Designing a nanobody against a bacterial DUF1611 domain-containing protein

Target sequence: MTPRLRVVDSITELRPGLDAGCLAVSGSHGGISSAQYAWAARPLLAVFNDAGVGKDRAGLAALPFLQGHGIAACTVGHHSARIGEARSTLDEGVISHCNERALALGAAPGQACAALIERLMGGAG

Starting nanobody, numbered sequentially along its chain: EVQLVESGGGLVQAGESLRLSCAASGSLADAFAVGWYRQPPGKQREGVAAIFRSGKTDYAESVKGRFAISKANAKNTVYLQMNSLRPEDTAVYYCKVIGDNGQYWGQGTQVTVSS

A model of the two together, with the target as the first chain:
């Protein structure tokens, strides 16, 4: 079964109840506020911008938070994609960090975000 | 909403070729992926070929070297060239478009390959 794709400049655009199980590619930072919006929507995978990681790894806070709620999450590196622009995350982003659930889906640091999404959308599969 | 219409199916003999077409009512250039799926008799729908916005193509192992996907963005049309057809290629073939925020299926076209 192929998940639905949601390419949203802000993670707040996900629709709780409607976008459950989607692949969410966002332009949002990977901070805790972004994580809470993703959690409400229950995607299969959420992709954020790491925002340069930031003080105390604030740009990655979504990863352990969503891991604790059973949601796969990863970030693209801030030099690889324009924050706030989900199309940039998808088409230009390079994965920088992954929680364990994202690793189980085949996400890996250094991977093109488009390649991950292409595989999960099941090109020929 | 994008509407998709497949054509080009039919009855052919093993070893022959068919070309399927899928005309889209919207822009295929903006789609993340466009692809072909098939549903063999009594089986679940399976992926056959895809072409991504990046230009990358992907094929099911069973059709590599025999099938080729292409798209003509100016015509909003995706094609599947099917060569060296085998009876196991018999299926209803569906076109699928994956947009950034929606995915759309065609109605399907029957391909029947007799021995």
């Amino acid at each position: 079964m192929t998940p639905r794709l949601r390419v949203v400049d802000s993670i707040t655009e996900l629709r709780p109840g409607l976008d459950a199980g989607c692949l969410a590619v966002s332009g949002s930072h990977g901070g805790i506020s972004s994580a809470q919006y993703a959690w409400a929507a229950r995607p299969l995978l959420a992709v954020f911008n790491d925002a340069g990681v930031g003080k105390d790894r604030a740009g990655l806070a979504a990863l352990p938070f969503l891991q604790g709620h059973g949601i796969a999450a990863c970030t693209v590196g801030h030099h690889s994609a324009r924050i706030g622009e989900a199309r940039s995350t998808l088409d230009e982003g390079v994965i920088s960090h992954c929680n364990e659930r994202a690793l189980a889906l085949g996400a890996a640091p250094g991977q093109a975000c488009a390649a991950l999404i292409e595989r999960l959308m099941g090109g020929a599969g | 909403e994008v509407q998709l219409v497949e054509s080009g199916g039919g009855l052919v003999q093993a070893g022959e070729s068919l070309r399927l077409s899928c005309a889209a009512s919207g822009s295929l250039a903006d789609a993340f992926a466009v692809g072909w799926y098939r549903q063999p008799p009594g089986k679940q729908r399976e992926g056959v070929a895809a072409i991504f916005r990046s230009g990358k193509t992907d094929y099911a192992e069973s059709v590599k070297g025999r099938f080729a996907i292409s798209k003509a963005n100016a015509k909003n049309t995706v094609y599947l060239q099917m060569n060296s057809l085998r009876p196991e290629d018999t299926a209803v073939y569906y076109c699928k478009v994956i947009g950034d925020n929606g995915q759309y299926w065609g109605q399907g076209t029957q391909v029947t390959v007799s021995s």

All structures and binding outcomes here are computed predictions, untested by experiment.

1. What does D100E, in the binder's CDR3, do to the starting design? Result: Predicted binding is much weaker, and no reliable pose emerges. D100 packs against target V7, makes a backbone-to-backbone hydrogen bond with it, and forms a salt bridge with target R87. Glutamate keeps the charge, so its extra length may be the difficulty. The starting design remains the baseline.

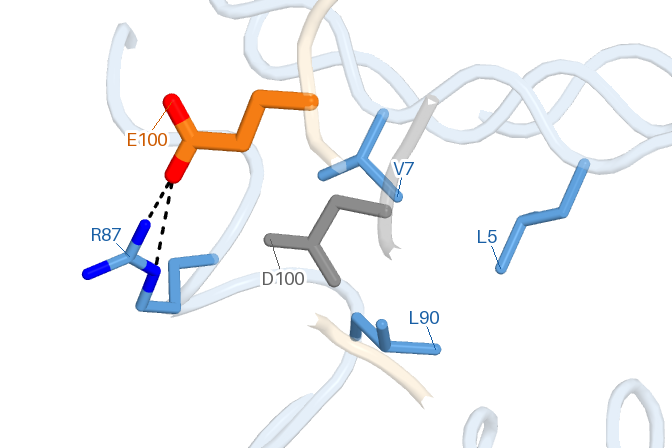
D100E near target V7 and R87, with the old side chain in gray, the new one in orange and target residues in blue. Only one of the repeated predictions is pictured each time, with dashes for its possible hydrogen bonds; only those that persist from model to model count as bonds in the text.

2. How does F32M fare in CDR1? Result: Computed binding goes down. F32 rests against target L5, L90, I117 and E118, a largely hydrophobic patch. Methionine trades L5 for A114, the pose shifts, and the binder loses hydrogen bonds to target E118, V7 and R6 while gaining contacts elsewhere. A flexible chain may seat the binder less well than a flat ring.

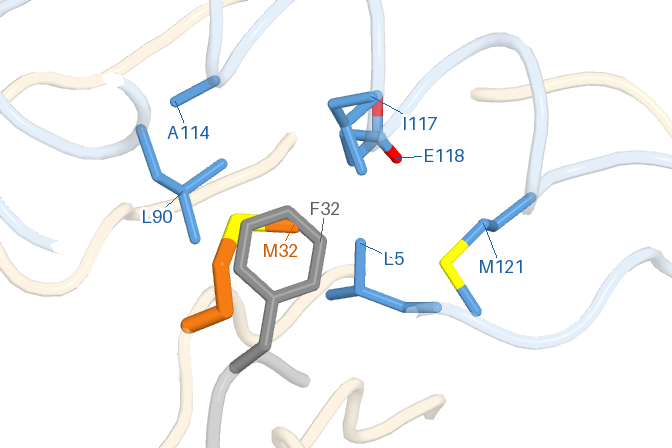
F32M among target L5, L90, A114, I117 and E118.

3. What follows from Q103V in CDR3? Result: The modelled interaction gets weaker. Q103 only grazes target P3, R4 and M121. Valine packs against M121, but in a different binding pose, so this hydrophobic contact is no simple addition to the existing interface.

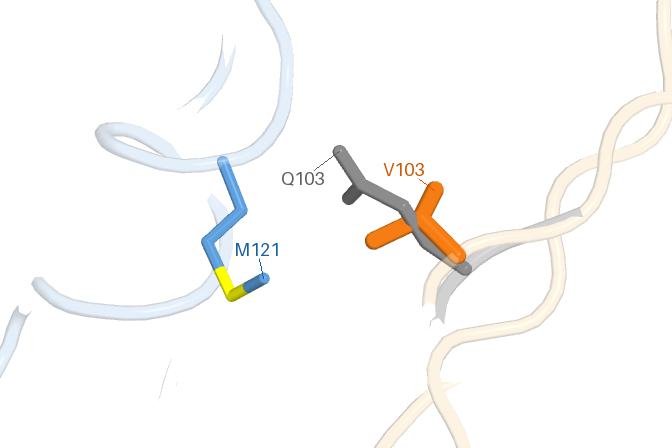
Q103V beside target M121, with the old binder laid onto the new pose.

4. What about the CDR3 pair I98F/N101D? Result: It is disfavored by the calculation. I98 contacts target L5 and M121, whereas phenylalanine lies against E118, M121 and G122. N101 hydrogen-bonds to target R6 and the V7 backbone, but aspartate keeps no lasting contact. The pose shifts, and binder D100 lets go of V7. Either mutation could be responsible.

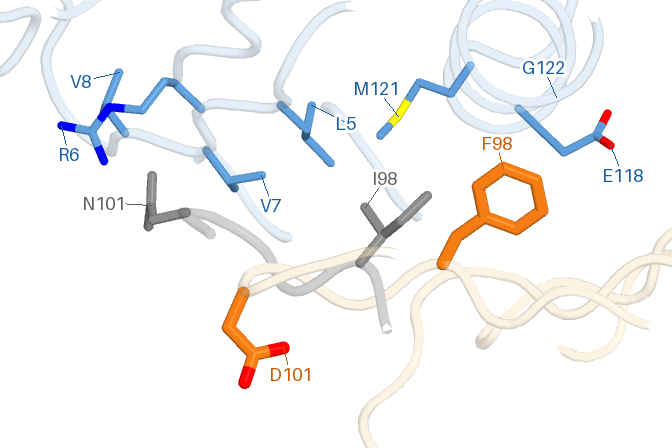
I98F/N101D near target L5, R6, V7, E118, M121 and G122.

5. How does the binder respond to F32S? Result: Computed binding goes down sharply, leaving no dependable pose. Small, polar serine presumably cannot cover the surface that phenylalanine occupies across target L5, L90, I117 and E118. Methionine, which retains some hydrophobic bulk, was predicted to cost less.

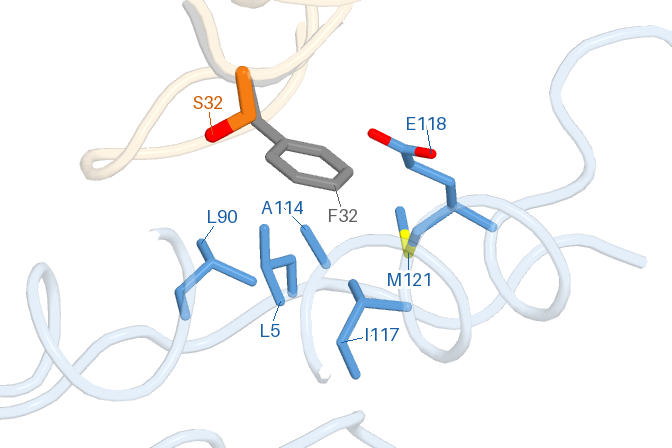
F32S near target L5, L90, I117 and E118, with the variant laid onto the earlier design's pose.

6. Where does R53K/D58L, in CDR2, lead? Result: The pair is predicted to weaken binding greatly, and the complex cannot be modelled with confidence. R53 forms a salt bridge with target D91 and packs against target R87 despite their like charges. D58 hydrogen-bonds to the backbone of target A124. Lysine lacks arginine's flat guanidinium group and leucine's side chain cannot hydrogen-bond, but their effects cannot be separated here.

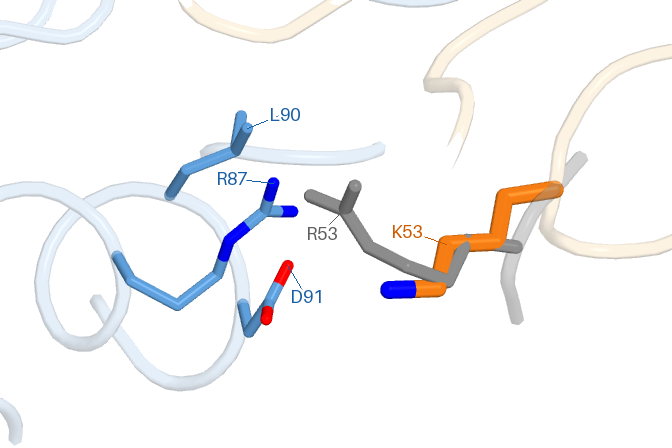
R53K near target R87, L90 and D91.

7. What does K56R do in CDR2? Result: Predicted binding is stronger. Both lysine and arginine form a salt bridge with target E118, so the contacts alone do not explain the gain. Arginine's broader charged group may meet the carboxylate with better geometry. K56R enters the baseline.

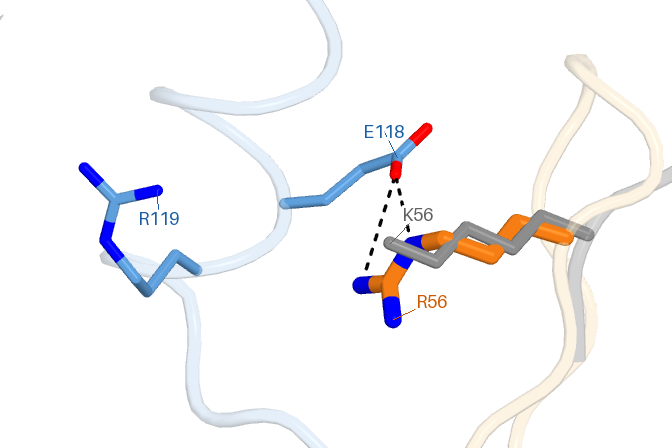
K56R beside target E118 and R119.

8. With R56 in place, how does F32M/I98V compare? Result: The modelled interaction gets weaker. V98 touches target M121 as isoleucine does, while M32 again exchanges target L5 for A114. The pose shifts: binder Y37 gains a hydrogen bond to target E118, but binder S54 and R56 lose that partner, and D58 loses target A124. The shift resembles the one seen with F32M in trial 2.

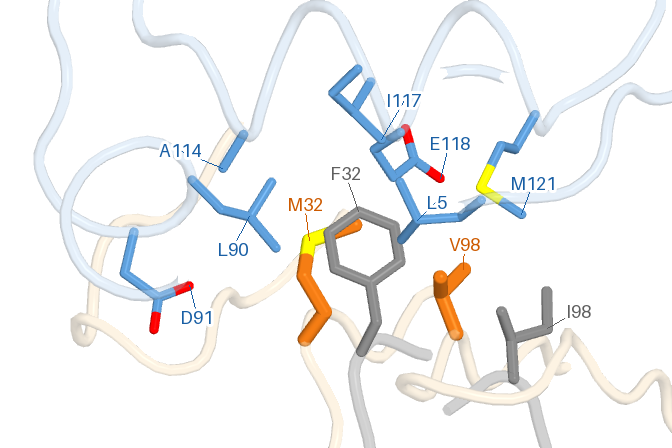
F32M/I98V near target L5, L90, A114, I117, E118 and M121.

9. What does Q103V do on this baseline? Result: Computed binding goes down. Glutamine just brushes target R4, and valine again packs on target M121. As the binder moves, its F32 leaves target L5, and its S54 and R56 lose their bonds to target E118. The new contacts apparently fail to repay those losses.

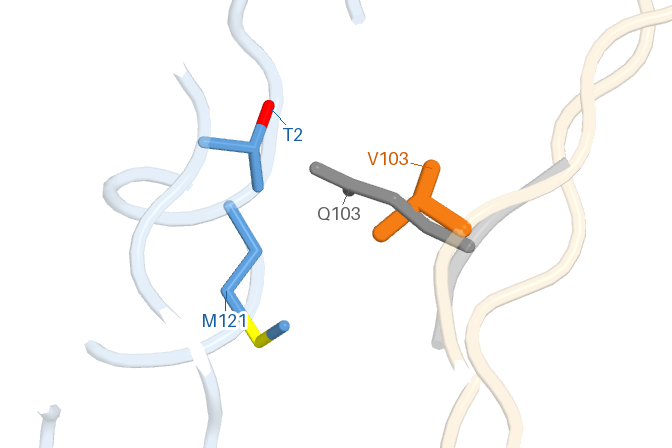
Q103V near target T2 and M121, with the old binder laid onto the new pose.

10. And F32M as the only change to this baseline? Result: Predicted binding is weaker. Methionine keeps target L90, I117 and E118 but gives up L5. The pose shifts, and binder S54, R56 and D58 lose the same polar contacts as in trial 8, so those losses do not require I98V.

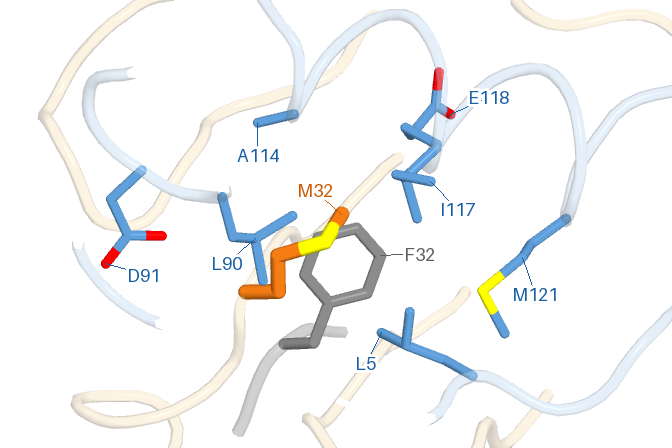
F32M among target L5, L90, I117 and E118.

11. What happens with F52W in CDR2? Result: The calculation favors it. F52 packs against target E118, and tryptophan extends that contact to M121 and G123. Binder F32 also gains target M121, although D58 loses its hydrogen bond to target A124. The larger ring probably helps by covering more of the helix end and the following loop. F52W joins R56 in the baseline.

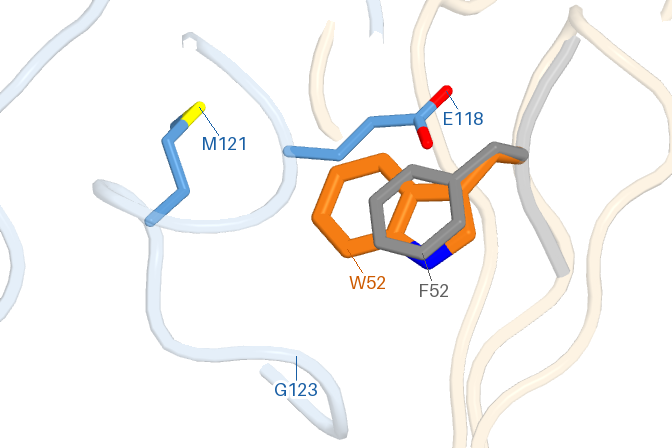
F52W near target E118, M121 and G123.

12. What comes of W52F/D58N? Result: The modelled interaction gets stronger. Back as phenylalanine, residue 52 keeps only target E118. D58 merely rests against target A124, whereas N58 hydrogen-bonds to the backbone of target G122, and binder R56 moves its packing from target E118 to A115. This design differs from that of trial 7 only by D58N, which points to asparagine as useful, perhaps because its amide can donate a hydrogen bond. The baseline now carries F52, R56 and N58.

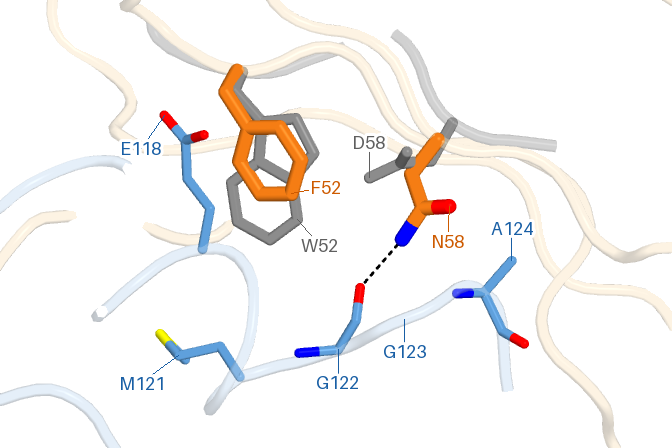
W52F/D58N near target E118, M121, G122, G123 and A124.

13. How does F32M/D100E fare? Result: Computed binding goes down steeply, with no trustworthy pose. The pair alters both the ring on the target's hydrophobic patch and the aspartate that holds target V7 and R87. Each mutation was disfavored alone on an earlier baseline, so both may contribute.

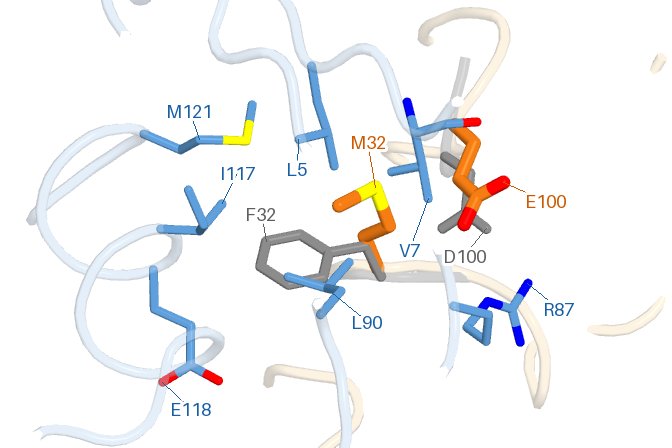
F32M/D100E near target L5, V7, R87, L90 and I117, with the variant laid onto the earlier design's pose.

14. What is the effect of I98V/D100E? Result: It is predicted to weaken binding. Yet V98 still touches target M121, E100 keeps aspartate's contacts with target V7 and R87, and binder Y37 adds packing on target G125. The contacts do not account for the decline, though they show that glutamate can fit here in the model.

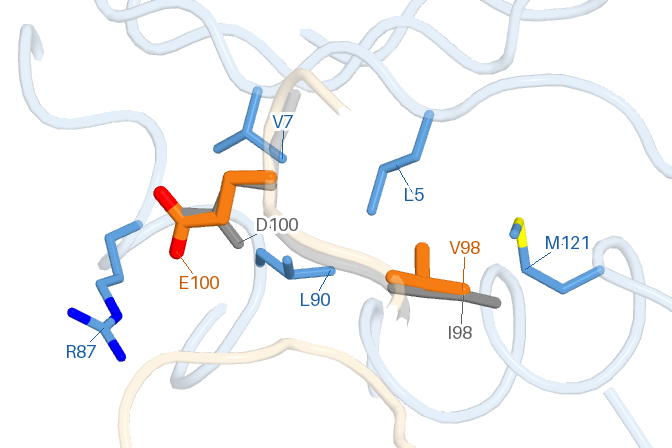
I98V/D100E near target V7, R87 and M121.

15. What if the CDR1 mutation L28I accompanies D100E? Result: Predicted binding is weaker. Neither leucine nor isoleucine at 28 has a lasting target contact. E100 retains the interactions with target V7 and R87 and adds packing against R87. A less comfortable fit for the longer side chain is plausible, but an indirect effect of L28I cannot be excluded.

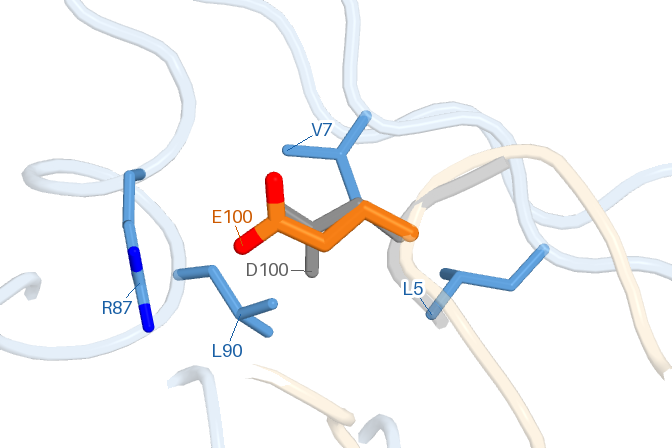
D100E near target L5, V7, R87 and L90.

16. How does D100E/Q103V compare with the baseline? Result: The calculation strongly disfavors it and finds no reliable pose. D100 holds target V7 and R87, while Q103 only skims target R4. Each mutation was unfavorable alone earlier, and their shares of this loss are unknown.

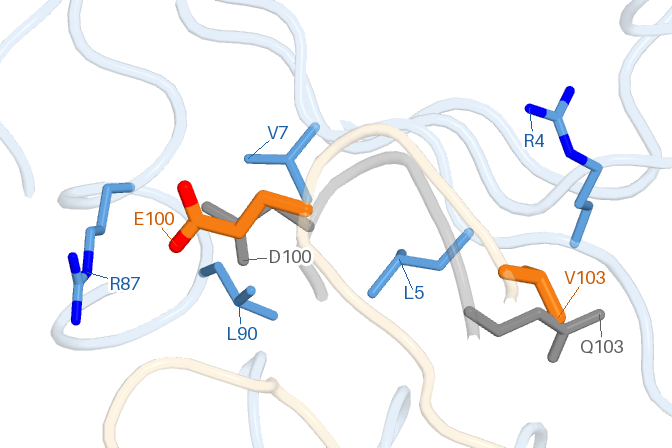
D100E/Q103V near target R4, V7 and R87.

The best design overall comes from trial 12 and carries K56R/D58N. Its interface is confidently modelled, and its predicted binding is much stronger than that of the starting nanobody.

Final sequence: EVQLVESGGGLVQAGESLRLSCAASGSLADAFAVGWYRQPPGKQREGVAAIFRSGRTNYAESVKGRFAISKANAKNTVYLQMNSLRPEDTAVYYCKVIGDNGQYWGQGTQVTVSS

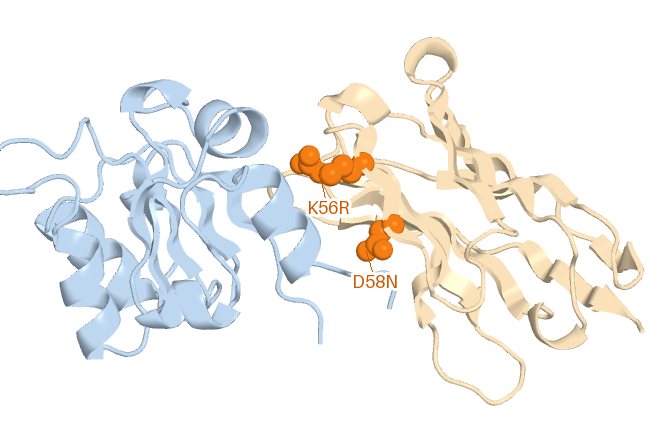
The whole final complex, with the target in pale blue, the binder in pale orange and the side chains changed by K56R/D58N as orange spheres.

What does this target want from a binder? The predictions favor phenylalanine at binder position 32, covering target L5, L90 and I117, with I98 against target M121. Around target E118, they favor an aromatic ring at 52, a hydrogen bond from S54 and a salt bridge from arginine at 56. Asparagine is preferred at 58, where it reaches the target G122 backbone. Short polar side chains suit CDR3: D100 engages target V7 and R87, and N101 engages target R6 and V7. Binder R53 supplies a salt bridge to target D91, though it and N101 were changed only in pairs.

The predictions argue against methionine or serine at 32, valine at 103, and glutamate at 100, which loses in every trial that includes it. They also discourage trading the established bonds to target E118 and V7 for new contacts in a shifted pose.